# Minibinder design against a putative enzyme from Alphaproteobacteria

The site on this target, a putative enzyme from Alphaproteobacteria, posed a mixed chemical problem: a strand offering backbone hydrogen bonds lay among hydrophobic and aromatic side chains, with charged loops nearby. All structures and binding outcomes described here were computed, and none was measured in an assay.

Target sequence: MQHDAITRAAGEGGASRFEDDAHVLTVRVYYEDTDAGGVVYYANYLKYAERARSAMLRLGGWENGRLTRGEYPGQDGGVMFVMRAFAVDYRRSAVLDDLLTVRTRVTRIKGATLEMAQTVMRGDEILVEAQAKLACVSATSLRPARIPEALRADLAARMR

Starting binder, 63 residues: GLKVEIKIEVPREDGHIRRRVEIEFTNFDPDGFDEDDSFSAEDFKKLLKAMKEFEKELRKFRF

Co-folded model of the target and the binder:
């Protein structure tokens, strides 16, 4: 299957796929993510979550850099997403060599609003749950800006 | 303007270890567009600084 071949070519970490109403990113825990005891720093779960959100957009054809530079058809200037609110519930730690999945599901989308639920898992075990509330802003003025319509439609379609 | 709150709950002494961390900006509705106090460049700088401080504080918690 082409997905499996792509995963093997990219290694075990970093694999990205859509499953039902969610996006799934595979993350391998390396030394750089952990303290001396091999336990992942709490802050790195935020990095995993951000990576997963970006990977979801990329898999859908949307690169953050291109969005920021206004390079997609129909953009009237560059946009970026900024965090409005973030809540994280740390249940259990990940450790060195763990293979994690970060599941991301869009829970709400409006003209300039994007909200997501994210779960970091080890197998069937939930390690971390997060809720992210994002706002779309102009890359130049940093005022609220509308999510490009093609992007909004893509994200909304995945909520079904 | 932008208002930033960071709340970090510590583990309970009863042996349950569950930490919840929240960061919230409460003065801002991006779809509201009717506000002259909309998200400014200064607010963006504060947001970036708050996110860096949030990350730094989280490094203090190892379980």
């Amino acid at each position: 299957m082409q997905h499996d071949a792509i995963t093997r070519a990219a290694g075990e970490g970093g694999a990205s796929r859509f499953e039902d109403d969610a996006h799934v990113l595979t993350v391998r825990v390396y030394y750089e993510d952990t303290d001396a005891g091999g336990v992942v720093y709490y802050a790195n779960y935020l990095k995993y979550a951000e990576r997963a959100r970006s990977a979801m957009l990329r898999l859908g054809g949307w690169e953050n850099g291109r969005l920021t530079r206004g390079e997609y058809p129909g953009q009237d200037g560059g946009v970026m997403f900024v965090m409005r609110a973030f809540a994280v519930d740390y249940r259990r730690s990940a450790v060195l060599d763990d293979l994690l999945t970060v599941r991301t599901r869009v829970t709400r989308i409006k003209g300039a609003t994007l909200e997501m639920a994210q779960t970091v898992m080890r197998g069937d075990e939930i390690l971390v749950e997060a809720q992210a509330k994002l706002a779309c802003v102009s890359a130049t003025s940093l005022r609220p800006a509308r999510i490009p319509e093609a992007l909004r439609a893509d994200l909304a379609a995945r909520m079904r | 303007g932008l208002k930033v709150e960071i709340k970090i709950e510590v583990p309970r002494e009863d042996g349950h270890i569950r930490r919840r961390v929240e960061i919230e900006f409460t003065n801002f509705d991006p779809d509201g567009f009717d506000e002259d106090d909309s998200f400014s460049a200064e607010d963006f700088k504060k947001l970036l600084k708050a996110m860096k401080e949030f990350e730094k504080e989280l490094r203090k918690f190892r379980f």

In the starting model, the binder's second strand paired with the target strand from R84 to Y90. The binder's helix lay against target residues including Y42, L46 and V82, and the loop between its strand and helix reached target A112 and P144. Each variant was compared with the baseline, the best design at that point. Residues belong to the binder unless marked as the target's.

1. E22V+F28D changed strand residue E22, which lay against target A87, and loop residue F28, which touched target R84, A135 and P144 and hydrogen-bonded to that arginine through its backbone. With these changes, the complex was predicted to form less readily, and the baseline stayed. The variant could not be placed reliably, so its contacts were unknown. Putting a carboxylate where a ring had met nonpolar groups may have been costly, but E22V could also have contributed.

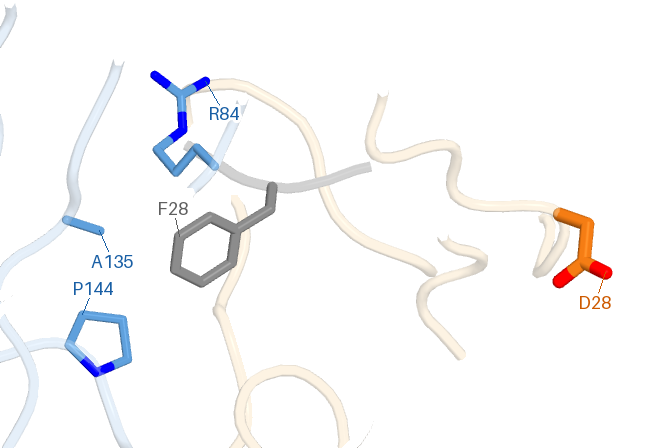
F28D laid onto the earlier pose, with the old side chain gray, the new one orange and target R84, A135 and P144 blue. Throughout, dashed lines are the polar contacts of just the one model drawn; the discussion ignores those that don't recur across predictions.

2. V21A shortened a strand residue that shared a backbone hydrogen bond with target V88 and leaned on target Y90. Versus the baseline, it was predicted to bind far better, and it was kept. A21 retained the bond but no longer touched the tyrosine. At the C-terminus, F61 gained a backbone bond with target Y42, and R62 reached target V39. Valine usually suits strands better than alanine, so the gain suggested relief of crowding that let the binder's tail settle.

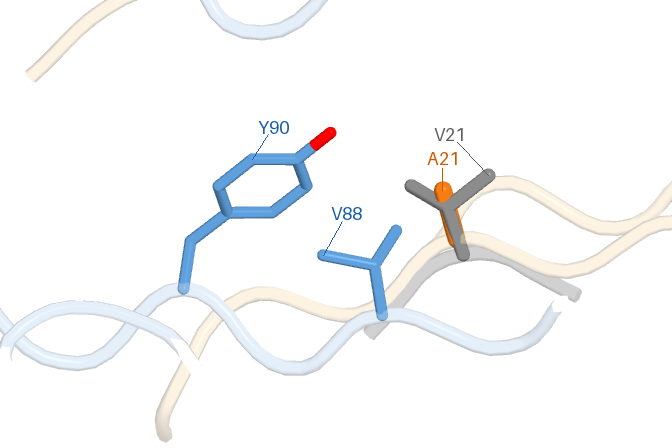
V21A beside target V88 and Y90.

3. E24V+S40L altered E24, on the strand against target A85, and S40, a loop residue without a lasting target contact. Given these changes, the binder was expected to bind worse, and both were dropped. V24 still met target A85, L40 only grazed target R143, and R62 lost target V39. The pair probably added hydrophobic surface without burying much of it.

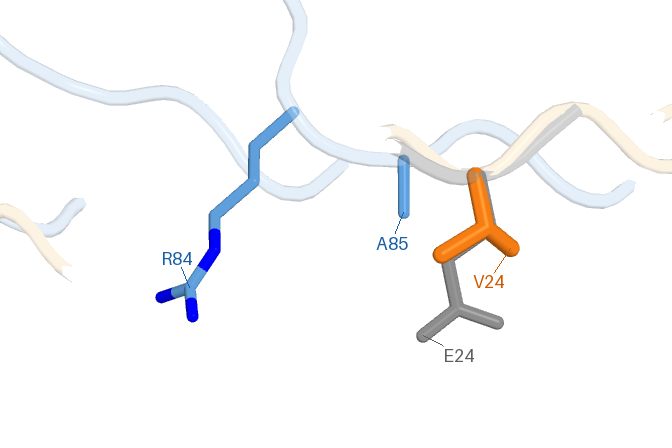
E24V beside target R84 and A85.

4. R19Y+R59N+F63W changed the strand, helix and tail. R19 lay against target Y42 and Y90, with a backbone bond to the latter. R59 touched target A43 near the like charge of target K47, and F63 rested on target Y42 and Y90 through S93. According to the prediction, the changes made the binder better at holding the target, and all were kept. Y19 preserved the old contacts, N59 touched target Y41 and hydrogen-bonded to the backbone of target Y42 and A43, and W63 added target V39. I17 also gained target D89 and R91, and R18 formed a backbone bond with target Y90, though F61 lost its bond. Reduced repulsion and broader aromatic packing were both plausible causes.

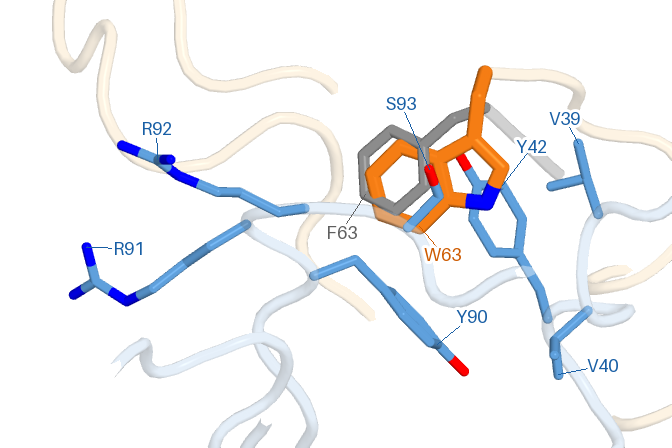
F63W among target V39, Y42, Y90, R91, R92 and S93.

5. Y19R+L47M+F61L replaced Y19 on target Y42 and Y90, helix residue L47 on target V82, and tail residue F61 on target Y42. The complex was predicted to form about as readily, and the baseline stood. Each new residue kept those partners, and R19 added a hydrogen bond to target Y42. However, the I17 contacts and the backbone bond from R18 to target Y90 disappeared, so gains and losses may have cancelled.

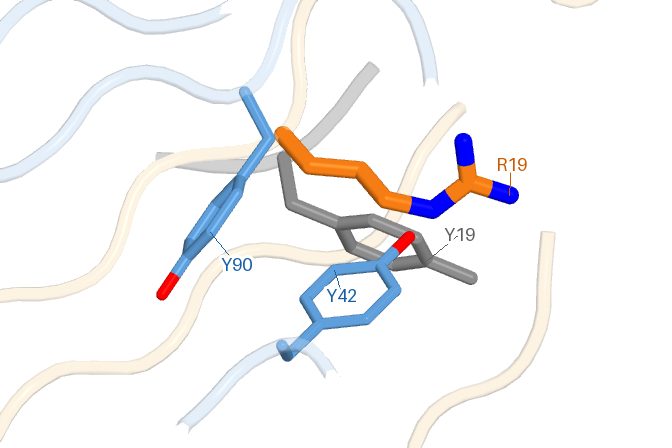
Y19R beside target Y42 and Y90.

6. Y19I+F25L+F33H changed Y19 on target Y42 and Y90, strand residue F25 on target M83 and R84, and loop residue F33, which brushed target P144. Against the baseline, modelled binding was worse, and the variant was discarded. I19 held the tyrosine's partners, but the I17 contacts and the R18 backbone bond vanished again. L25 lost target M83, and H33 found no stable partner. Removing the larger rings probably thinned the packing, although no single change could be blamed.

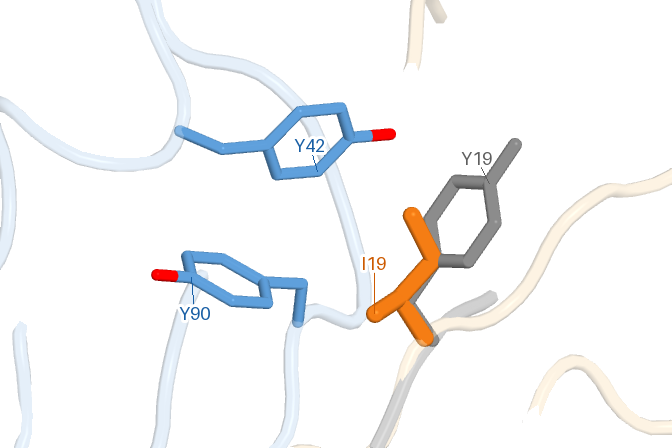
Y19I beside target Y42 and Y90.

7. D37E lengthened an acidic loop residue that had no persistent contact with the target. With this change, the binder was expected to bind much as before, and D37 stayed. E37 likewise had no partner, which probably explained the tolerance. A salt bridge appeared between R62 and target D35 without evident benefit.

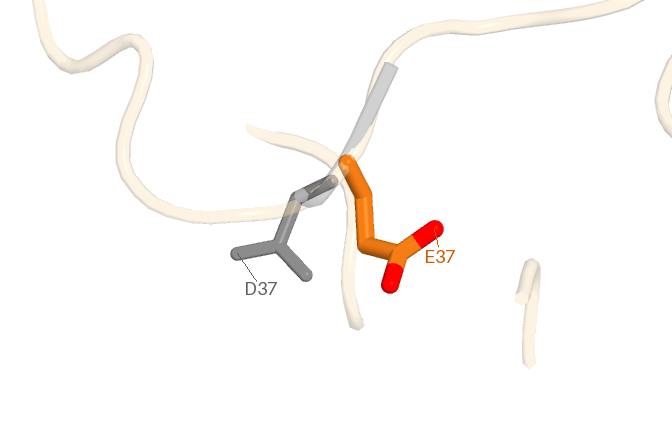
D37E, with no target residue near enough to draw.

8. Y19R+W63F restored two starting residues. Y19 had touched target Y42 and Y90, and W63 had covered target V39, Y42 and Y90 through S93. The prediction made the binder worse at holding the target, so the baseline remained. F63 lacked the contacts with target V39 and R91. R19 kept its position's partners, but the I17 contacts and the R18 backbone bond were lost. Since variant 5 had tolerated Y19R, this hinted that the larger indole mattered, though other changes there could have masked a cost.

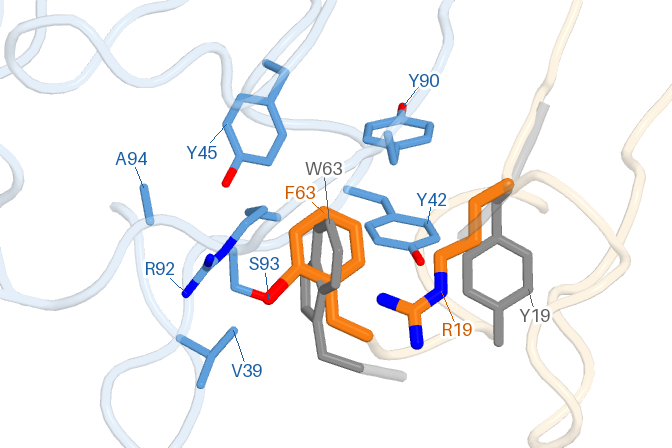
Y19R+W63F near target V39, Y42, Y90, R92 and S93.

9. R62K exchanged a basic tail residue that only skimmed target D35 and Y42. The complex was computed to form about as readily, and the change was not kept. K62 made only a glancing contact with target Y42, suggesting that the guanidinium group had contributed little in this baseline.

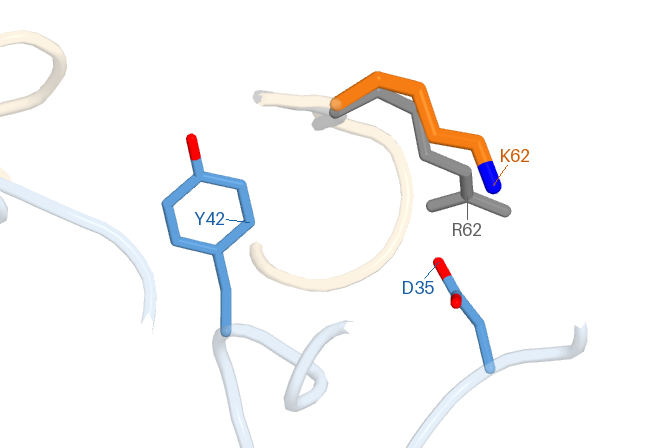
R62K near target D35 and Y42.

10. I23A trimmed a strand residue that both pressed against target F86 and shared a backbone hydrogen bond with it. Relative to the baseline, it was predicted to bind worse, and I23 stayed. A23 kept the bond but lost the packing, and E24 slipped off target A85. A new backbone bond between T26 and target R84 did not compensate. Unlike position 21, this position apparently needed hydrophobic bulk as well as strand pairing.

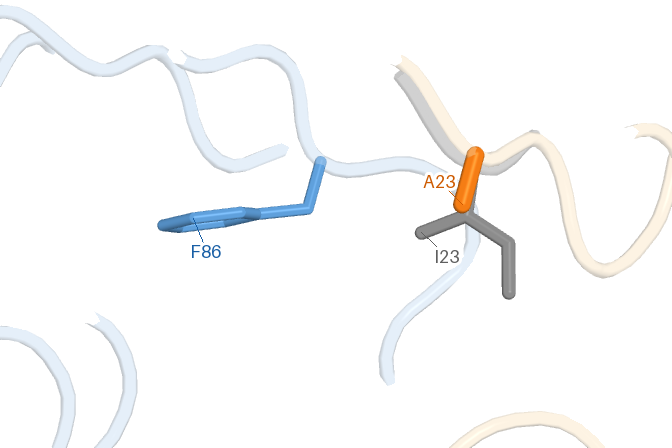
I23A beside target F86.

11. R18K+F61L changed strand residue R18, whose backbone bonded to target Y90, and F61, which rested on target Y42. Given this pair, the binder was expected to bind better, and it became the baseline. K18 and L61 made the same contacts as their predecessors, so the contacts did not explain the gain, and neither change was tested alone.

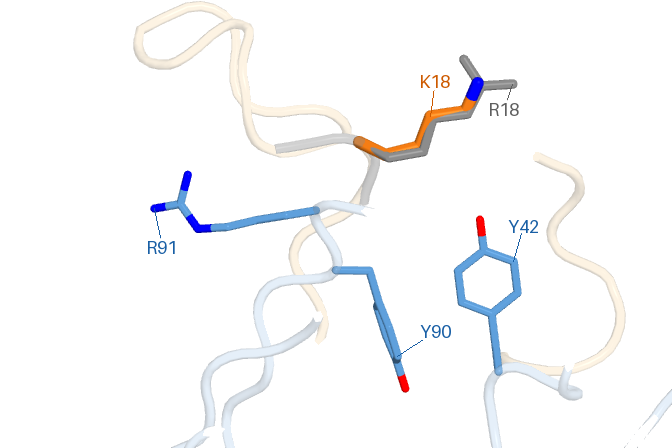
R18K near target Y42, Y90 and R91.

12. L58W enlarged a helix residue nestled among target Y42, A43, L46 and Y90. According to the prediction, it left the binder far worse at holding the target, and it was rejected. W58 kept those neighbours and also reached target F86 and V88, while R20 lost its packing against target D89. The indole was probably too large for the space and strained the adjacent strand pairing, despite touching more of the target.

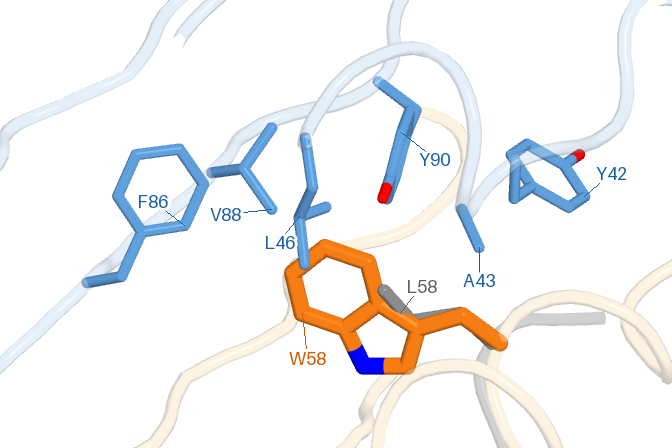
L58W among target Y42, A43, L46, F86, V88 and Y90.

13. F33M+S38A altered the central loop, where F33 had no regular partner and S38 lightly touched target R143. The complex was predicted to form about as readily, and neither change was retained. M33 remained free, and A38 still brushed the arginine. P30 gained target A112 and D31 gained target G111, while F28 lost target P144, suggesting that the loop could trade contacts at little cost.

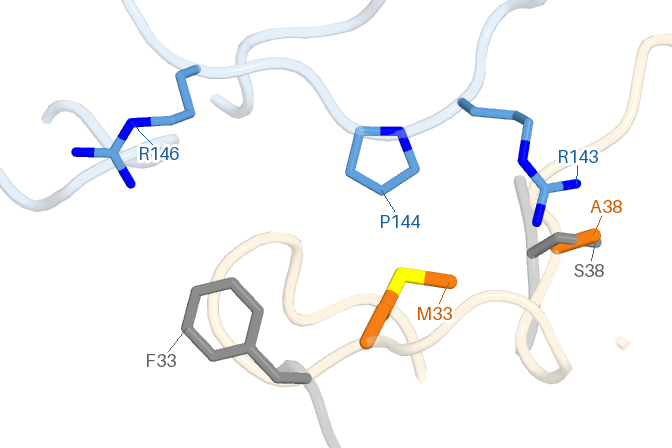
F33M+S38A near target R143, P144 and R146.

14. K18R+E35P+F39L changed K18, backbone-bonded to target Y90, and loop residues E35, which had no steady partner, and F39, which lay on target L142. Versus the baseline, the variant was predicted to bind about equally well and was set aside. R18 kept the bond, P35 grazed target R143, and S38 settled against that arginine. L39 exchanged packing on target L142 for a backbone hydrogen bond with it, possibly an even trade.

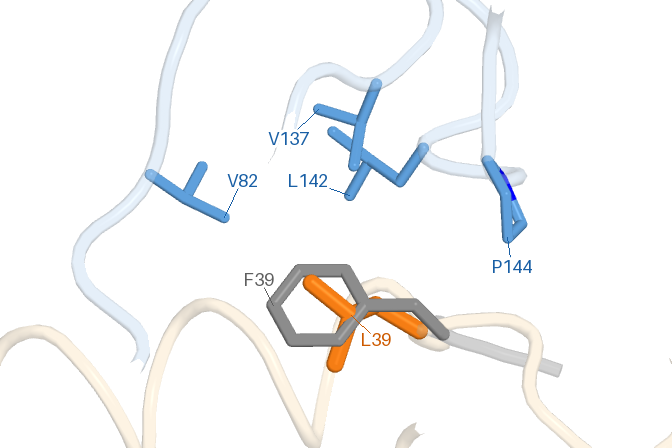
F39L near target V82, V137, L142 and P144.

15. D14G removed a loop side chain in marginal contact with target R91. The resulting binder was expected to bind much the same, and D14 stayed. G14 had no lasting contact, while N59 gained packing against target A43. Any attraction between the aspartate and the arginine had probably been too peripheral to matter.

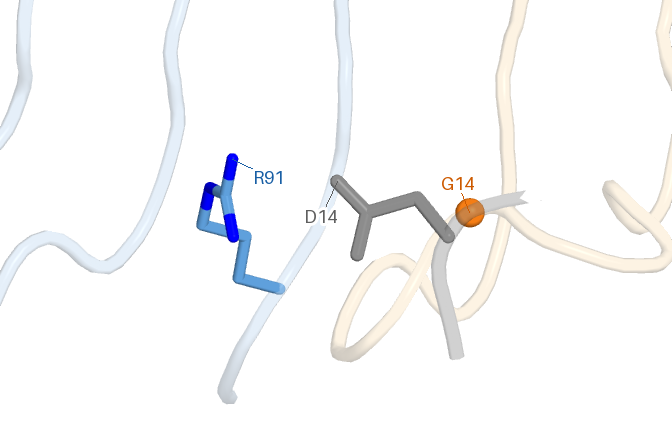
D14G near target R91.

16. K18R+R20K swapped basic residues on the strand, where K18 had its backbone bond to target Y90 and R20 formed a salt bridge with target D89. By the prediction, the binder became worse at holding the target, and the baseline was retained. K20 touched target D89 without the bridge. R18 took the bridge over, but lost its backbone bond and sat near the positive charge of target R91, and I17 lost its contacts. Since K18R had been tolerated in variant 14, the likely cause was R20K or the combination.

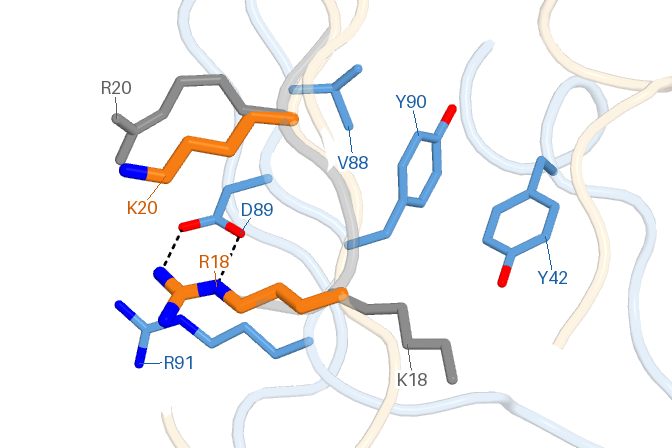
K18R+R20K beside target V88, D89, Y90 and R91.

The best design was variant 11, carrying R18K+R19Y+V21A+R59N+F61L+F63W. It was predicted to bind far better than the start, with a confidently modelled interface.

Final sequence: GLKVEIKIEVPREDGHIKYRAEIEFTNFDPDGFDEDDSFSAEDFKKLLKAMKEFEKELNKLRW

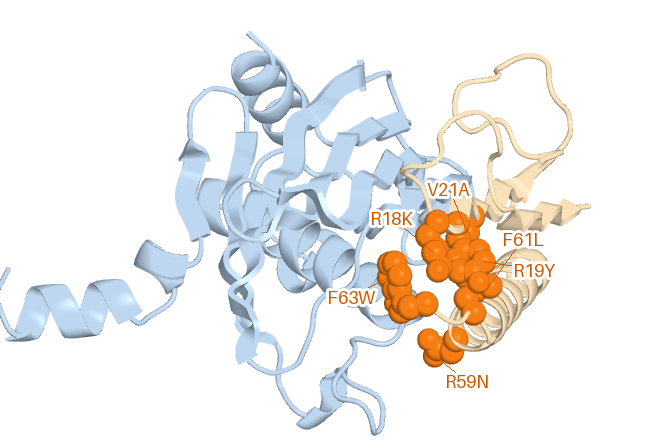
The final complex, with the target pale blue, the binder pale orange and side chains that differ from the start as orange spheres.

The predictions favored a binder whose residues 18 to 25 paired with the backbone of target R84, F86, V88 and Y90. Along that strand, they preferred a small alanine at 21 and a bulkier isoleucine at 23, against target F86. In the helix, leucine at 58 suited the space beside target Y42 and L46 far better than tryptophan. Single changes supported each of these preferences.

Grouped changes gave less certain support for aromatic residues at 19, 25 and 28, tryptophan at 63, a neutral hydrogen-bonding residue at 59, and K18 with L61. They also pointed to arginine at 20, facing target D89. Positions 14, 37 and 62 tolerated the changes tried. Overall, the predictions favored avoiding excess bulk at 21 and 58, lost packing at 23, hydrophobic residues with little to cover, and positive charge pressed close to target K47 or R91.